Mutations in an antibody Fv against a carboxymuconolactone decarboxylase-like protein

The antibody Fv covered a mostly helical surface of its target, a carboxymuconolactone decarboxylase-like domain-containing protein, where hydrophobic side chains lay among lysines, glutamines and acidic residues. All structures and effects on binding were computed rather than measured, and may be mistaken.

Target sequence: MKLSSSFESFAKDAPEHQQAFGQLVKTWGDLSALEDKTNHLSYLAVLAATGKTSGIPFHVMLAKKSGASRQEVISAILIGLPAVGNEIINALPIAVEAYDVNESLNS

Starting Fv: VH: QVQLVQSGAEVKKPGASVKVSCKAFGYTFTNHILHWVRQAPGQGLEWVGWINAKNGIANYAQKFQGRVTMTRDTSISTAYMELSRLRSDDTAVYYCAREDNHFAALDIWGQGTMVTVSS VL: DIQMTQSPSSVSASVGDRVTIACRASESIYNMLNWYQQRPGKAPQLLIYATVNLHSGVPSRFSGSGSGTDFTLTINSLQPEDFATYYCQQMFDTPETFGGGTKLEIK

Structure prediction before any mutation:
């Protein structure tokens, strides 16, 4: 995964922008009226629909810590299929792999 | 101001239990997971467990399973860690720390609670 | 459990030096690696999250890099306040384990 080189440059070459961006994300999360589980599942739907799959493992783990089931994650990844088409399925193996890393977490 | 304030130092004998509190200020307590991390004198950080403040679900490191219980009281924005059957190698500073709800990072730490276990 | 190995366990350096600290995960944690700074007698403080991102207020002389299993923290032009112990932590899977720490001492 090479996403880290872009974010390395962001943090190194534009640290004040990166810190402002971090504050934006934090503020947006604090302002949400959605419960945490719903927030993370909704975010997964956006990542899947836009093909931004590098963020999927991160938000799957946050959803799981918030009590999301395997089927809820699958549903969130796939909910946008009727609107955006079959390419959304490309996000599914990434999400399932991330969810299954620690299957004892929910037992 | 966002902060976590922990209960004061404890001195215990082997075999006893200790319950450390961690009170949250300045943020919505139920929106975050809280972690407990300990540090023996002169040693590194050791993860003990976390609790989801909203639903009370907790996960513990295997070495503490069966001896640690994490709870919270949402009406007073307070988390608790209880460690039972104490032994001398449980002597440590115990920290609570908030996990950020979007970054998976421990962004706010309590001041620490020293627990000393001695005969 | 994911084991986190830090090296070196201690390093001596002078003000103005560049120091690099390594952290290795026993299996892939994607980019879900944080760095913390702990000054003597104080609680740890978040320094870097998600491998590369500076926490609010952290000076740009700190930088993070890496992905997968191999990560580094770099401090450019050490300042007197940087002499502390540094810890990595993975947040990909529970238990969210720490590295053993690296003590940075004044030479």

Residues were numbered sequentially along each chain. At the start, heavy-chain CDR-H3 lay against target Gly22, Val25, His40 and Phe58. Heavy-chain Asp100 and Asp107 formed salt bridges with target Lys26, as did heavy-chain Glu99 and light-chain Glu96 with target Lys65. Light-chain CDR-L2 met target Gln18 and Gln19, while CDR-L3 reached Val101, Asn102 and Leu105. Each round was built on and compared with the reference, the best design up to that point.

Round 1 combined heavy-chain Asp107→Tyr / light-chain Tyr49→Phe. The aspartate had paired with target Lys26, and the tyrosine had grazed target Gln18 and Gly22. The variant was a poorer predicted binder. Heavy-chain Tyr107 rested against the lysine without a salt bridge, and light-chain Phe49 only brushed the glycine. Losing the charge pair was a plausible cause, although the two mutations were not separated.

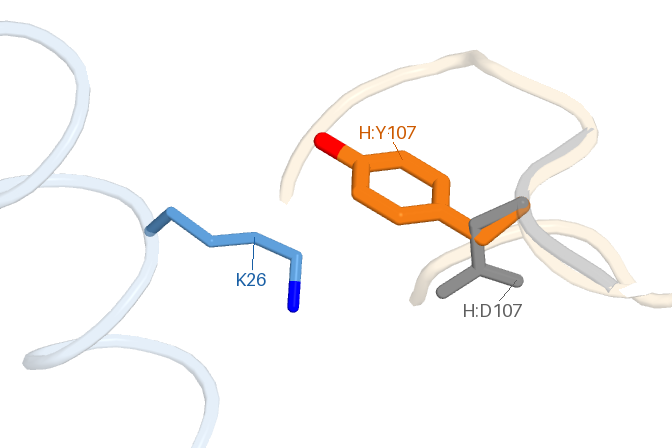
Heavy-chain Asp107→Tyr near target Lys26, with the old binder laid onto the new pose; close-ups show old side chains in gray, new ones in orange and target residues in blue. The close-ups each come from a single predicted structure, whose polar contacts are dashed; the description keeps to bonds found in a majority of the models.

Round 2 introduced heavy-chain Ile33→Asp / Phe103→Asn. The isoleucine had lain against target Lys65, and the phenylalanine against target Gly22 and Val25. This gave a much poorer predicted binder, which could not be placed reliably on the target. Both mutations exchanged hydrophobic side chains for polar ones, probably removing packing that steadied the complex.

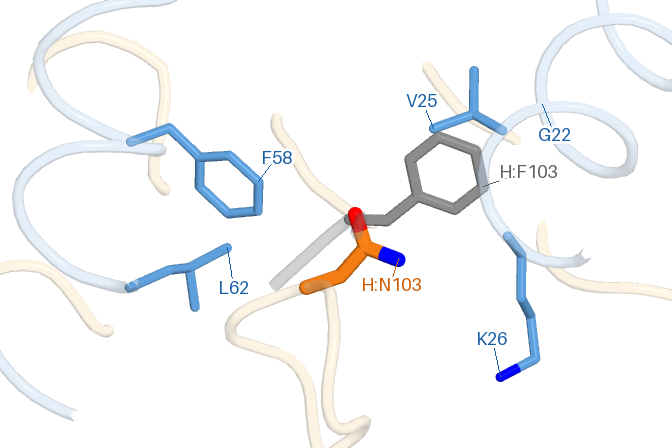
Heavy-chain Phe103→Asn with target Gly22, Val25, Lys26, Phe58 and Leu62.

In round 3, heavy-chain His32→Tyr / Asp107→Pro altered a marginal contact with target Asp36 and the salt bridge to target Lys26. The result was a far poorer predicted binder with no dependable pose. Proline lacks the charge and restricts the backbone, so it may have distorted the base of CDR-H3, though the tyrosine could also have contributed.

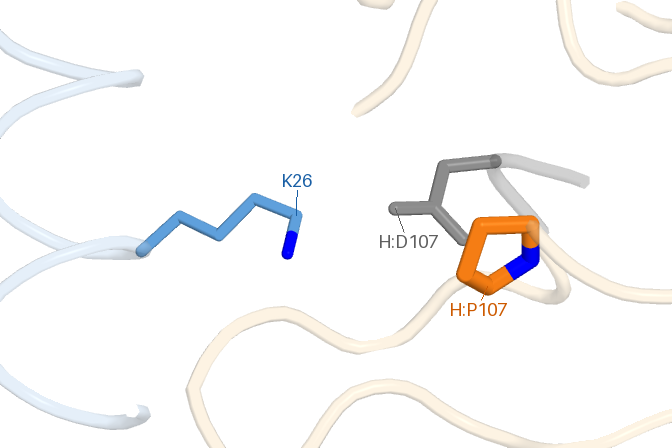
Heavy-chain Asp107→Pro with target Lys26.

Round 4 tested light-chain His55→Gln / Asp93→Ser. The histidine had made a backbone hydrogen bond to target Gln19, and the aspartate had sat against target Val101 and Asn102. This design was a better predicted binder and became the reference, carrying both mutations forward. The glutamine kept the backbone bond, while the serine touched its neighbours only lightly. The contacts did not explain the gain, though removing a charge next to a hydrophobic valine may have lowered the cost of shedding water.

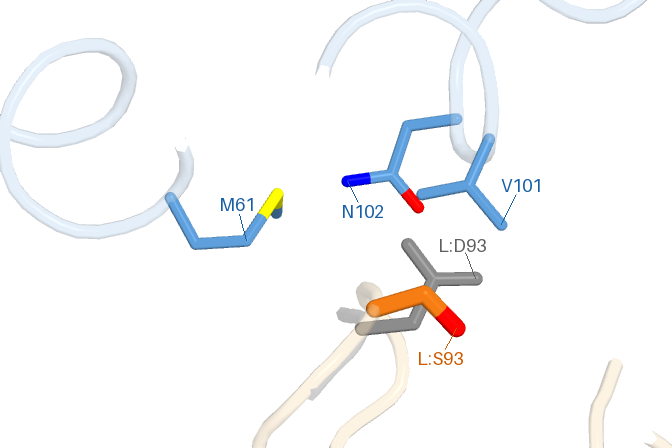
Light-chain Asp93→Ser with target Met61, Val101 and Asn102.

Round 5 made heavy-chain Asp100→Glu / Phe103→Lys. In the new reference, the aspartate only skimmed target Lys26, while the phenylalanine covered target Gly22, Val25 and Lys26. A much poorer predicted binder resulted, and its placement was uncertain. The introduced lysine probably both gave up aromatic packing and brought a repelling charge near target Lys26.

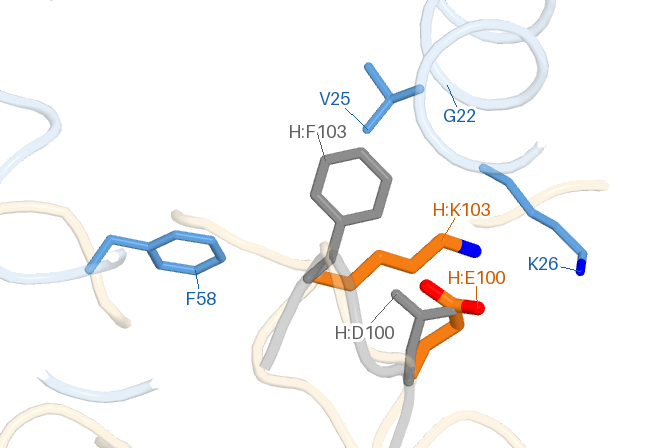
Heavy-chain Asp100→Glu / Phe103→Lys with target Gly22, Val25, Lys26 and Phe58.

Round 6 paired heavy-chain Asn52→Met / light-chain Asn53→Gln. The first asparagine had scarcely reached target Lys65, and the second had rested on target Gln18. The pair made a poorer predicted binder, even though the methionine packed against that lysine and the new glutamine hydrogen-bonded to target Gln18. Light-chain Val52 lost its packing with target Phe7 and Glu8, and light-chain Leu54 its backbone bond to target Gln18, suggesting that CDR-L2 sat less well.

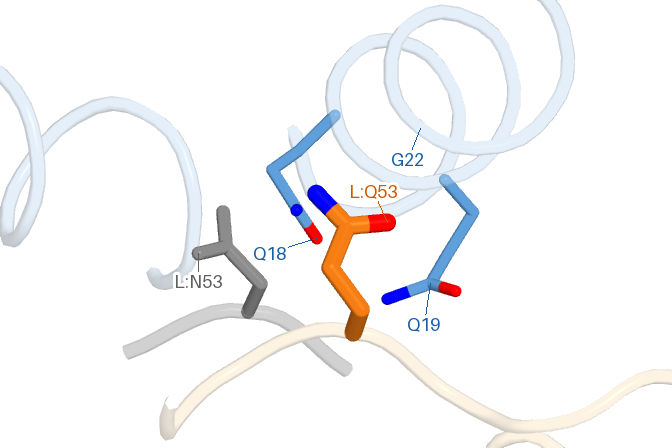
Light-chain Asn53→Gln with target Gln18, Gln19 and Gly22.

The mutations in round 7 were heavy-chain Asn101→Val / light-chain Phe92→Met. The asparagine had bonded through its backbone to target His40, and the phenylalanine had spanned target Met61, Ala98 and Val101. Relative to the reference, this was a poorer predicted binder. The valine preserved the backbone bond. The methionine gained one to target Asn102 but packed only against Val101, so a flexible chain may have filled this site less well than the ring.

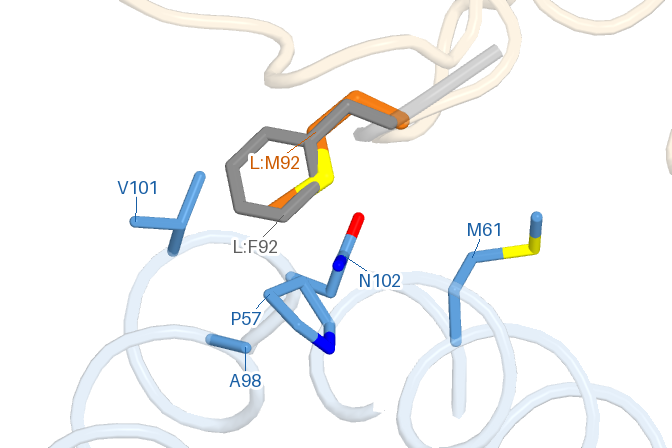
Light-chain Phe92→Met with target Pro57, Met61, Ala98, Val101 and Asn102.

Round 8 brought heavy-chain Phe103→Ser / light-chain Thr94→His, replacing the ring over target Gly22, Val25 and Lys26 and a threonine that grazed target Asn102. The design emerged as a poorer predicted binder. The serine made only a faint contact with target Phe58, whereas the histidine packed against target Leu105 and formed a backbone bond to Asn102. Those additions apparently did not make up for the missing ring.

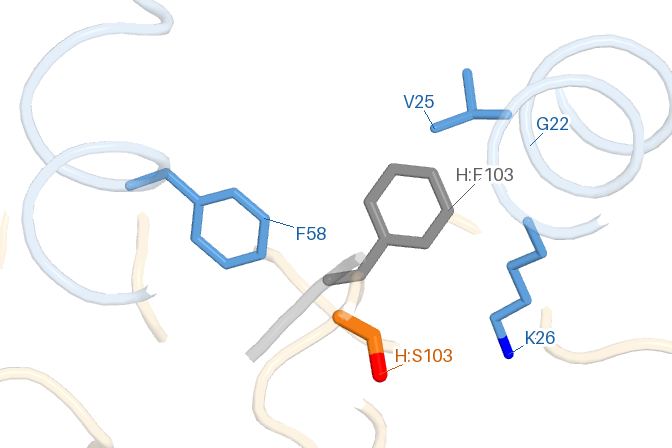
Heavy-chain Phe103→Ser with target Gly22, Val25, Lys26 and Phe58.

Round 9 tested heavy-chain Asp107→Ala / light-chain Phe92→Met. In the reference, the aspartate just reached target Lys26, and the phenylalanine lay across target Met61, Ala98 and Val101. This too was a poorer predicted binder. The alanine had no consistent target contact, and the methionine again retained only the valine. Reduced packing and less negative charge near the lysine could each have mattered.

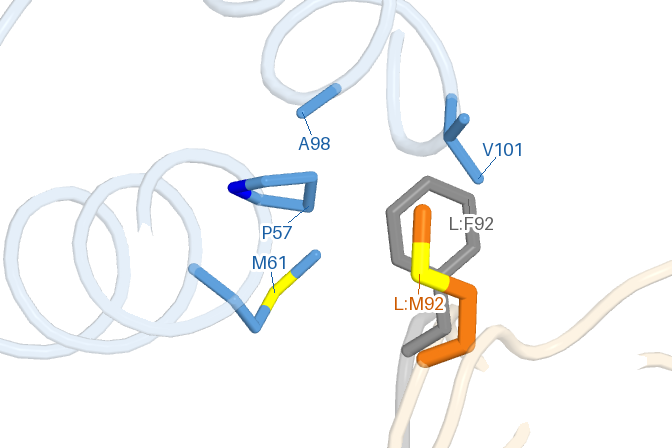
Light-chain Phe92→Met with target Pro57, Met61, Ala98 and Val101.

Round 10 introduced heavy-chain His102→Trp / Ala104→Leu. The histidine had lain against target Lys26 and Gly29, and the alanine had brushed target Phe58 and Leu62. The variant was a far better predicted binder and, with both mutations, became the reference. The tryptophan contacted target Val25, Gly29, Asn39, His40, Tyr43 and His59, while the leucine packed against target Phe58, Met61, Leu62 and Lys65. The broad indole and branched aliphatic chain probably filled space that the smaller residues had left open, burying more nonpolar surface. Their separate contributions were not resolved.

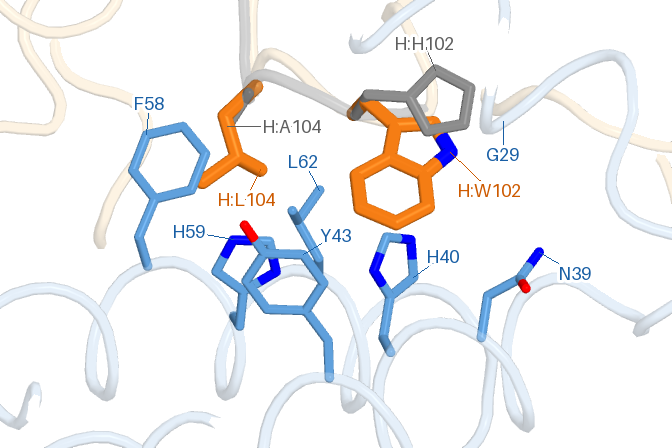
Heavy-chain His102→Trp / Ala104→Leu with target Gly29, Asn39, His40, Tyr43, Phe58, His59 and Leu62.

Round 11 combined heavy-chain Asn31→Tyr / light-chain Leu54→Tyr. The asparagine had lightly touched target Asp36, while the leucine had rested on target Gln19 and made a backbone bond to Gln18. The outcome was a much poorer predicted binder with a shifted pose. Heavy-chain Tyr31 packed against target Glu35 and Asp36, but light-chain Tyr54 hardly met target Gln19, and heavy-chain Leu104 lost its packing with target Leu62. The added bulk may have tilted the Fv away from its earlier fit.

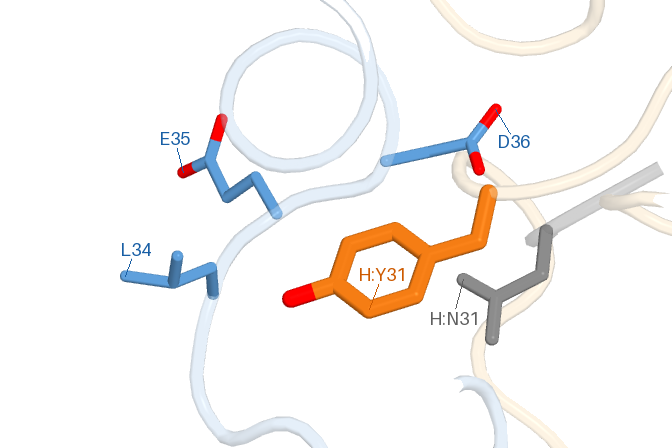
Heavy-chain Asn31→Tyr with target Leu34, Glu35 and Asp36.

In round 12, heavy-chain Asp100→Glu / light-chain Tyr49→Lys replaced an aspartate salt-bridged to target Lys26 and a tyrosine that skimmed target Gln18 and Gly22. It produced a far poorer predicted binder. The glutamate kept the bridge, but the new lysine came close to target Lys26. Heavy-chain Asn101 lost its backbone bond to target His40, and heavy-chain Phe103 its packing with target Val25. Charge repulsion or the longer acidic side chain may have displaced CDR-H3.

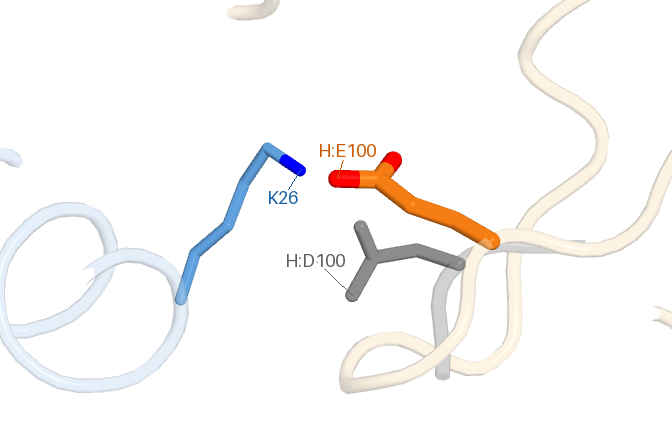
Heavy-chain Asp100→Glu with target Lys26.

Round 13 made light-chain Asn53→Ile / Ser56→Glu. The asparagine had packed against target Gln18, with the serine at the edge of target Gln19. This design was a much poorer predicted binder. The isoleucine still met target Gln18 and the glutamate grazed target Gln19 and Gln23, but light-chain Leu54 lost its backbone bond, as in round 6. That hinted at a disturbed CDR-L2, although the contacts did not account for so large a decline.

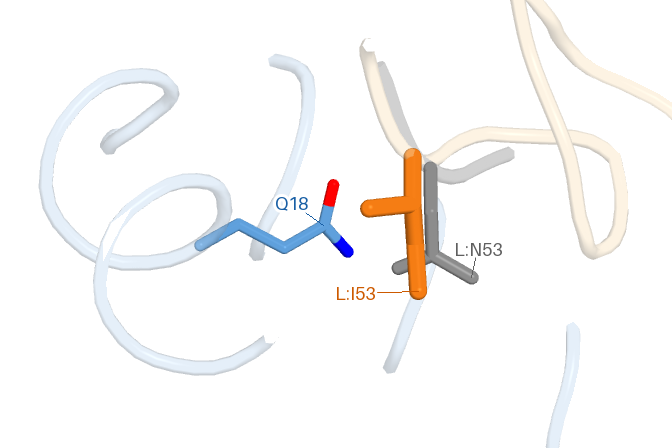
Light-chain Asn53→Ile with target Gln18.

Round 14 paired heavy-chain Trp102→Leu / light-chain Met91→Ala. The tryptophan had occupied the site lined by target Val25, Gly29, Asn39, His40, Tyr43 and His59, whereas the methionine had only brushed target Lys65. A poorer predicted binder followed. The leucine reached target Val25 alone, and the alanine skimmed target Met61. New packing by heavy-chain Trp50 and Asn59 against target Leu105 seemed insufficient to replace the indole's contacts.

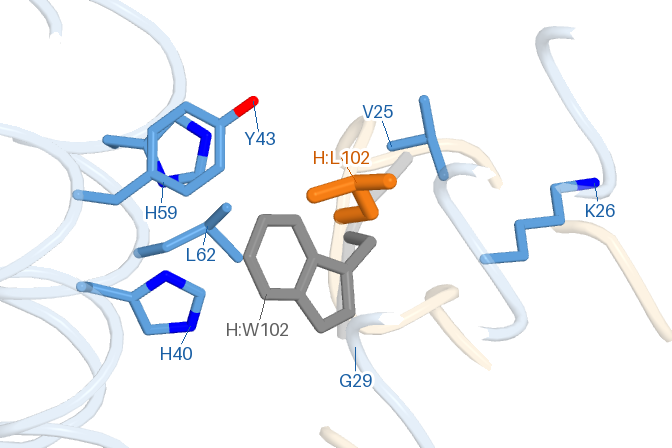
Heavy-chain Trp102→Leu with target Val25, Lys26, Gly29, His40, Tyr43, His59 and Leu62.

Round 15 tested heavy-chain Trp102→Gly / light-chain Asn53→Ile, changing the tryptophan in that same site and the asparagine on target Gln18. The variant was a far poorer predicted binder. The glycine made only slight contact with target Phe58 and Leu62, and the isoleucine had no stable partner. Glycine probably emptied the site and loosened the loop, although the isoleucine had also accompanied a large decline in round 13.

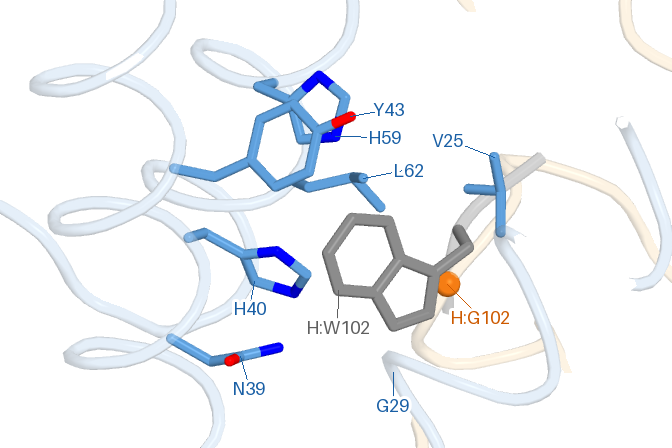
Heavy-chain Trp102→Gly with target Val25, Gly29, Asn39, His40, Tyr43, His59 and Leu62.

The best design overall came from round 10 and carried heavy-chain His102→Trp / Ala104→Leu and light-chain His55→Gln / Asp93→Ser. It was a far better predicted binder than the starting Fv, and its interface was modelled with confidence. In this complex, light-chain Ser93 hydrogen-bonded to target Asn102.

Final Fv: VH: QVQLVQSGAEVKKPGASVKVSCKAFGYTFTNHILHWVRQAPGQGLEWVGWINAKNGIANYAQKFQGRVTMTRDTSISTAYMELSRLRSDDTAVYYCAREDNWFLALDIWGQGTMVTVSS VL: DIQMTQSPSSVSASVGDRVTIACRASESIYNMLNWYQQRPGKAPQLLIYATVNLQSGVPSRFSGSGSGTDFTLTINSLQPEDFATYYCQQMFSTPETFGGGTKLEIK

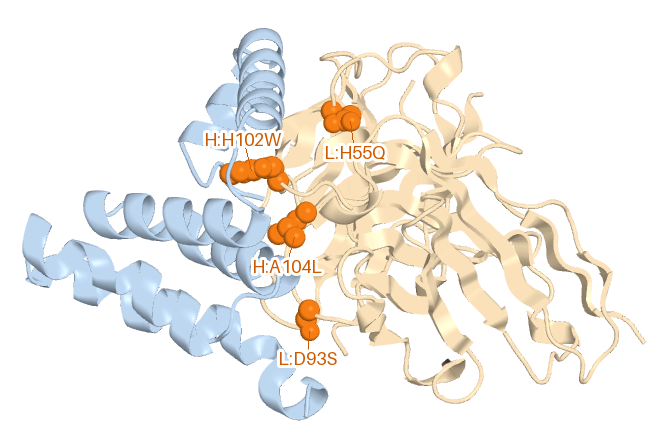
The whole final complex, with the target in pale blue, the binder in pale orange and side chains that differ from the start as orange spheres.

For this target, the predictions favored a large hydrophobic CDR-H3 tip: heavy-chain Trp102 among target Val25, His40, Tyr43 and His59, heavy-chain Phe103 over target Gly22, Val25 and Lys26, and heavy-chain Leu104 against target Phe58, Met61 and Leu62. Around it, the favored design kept heavy-chain Asp100 and Asp107 near target Lys26, along with the unmutated heavy-chain Glu99 and light-chain Glu96 opposite target Lys65. On the light chain, the preferred combination was aromatic Phe92, small neutral Ser93, and Asn53, Leu54 and Gln55 holding CDR-L2 against target Gln18 and Gln19.

The predictions disfavored designs with smaller residues at heavy-chain position 102, polar or charged ones at 103, or loss of the aspartate at 107. The same applied to an added lysine near target Lys26, methionine at light-chain position 92, and bulkier residues at light-chain positions 53 and 54. Because mutations always came in pairs, each single-position preference remained an inference.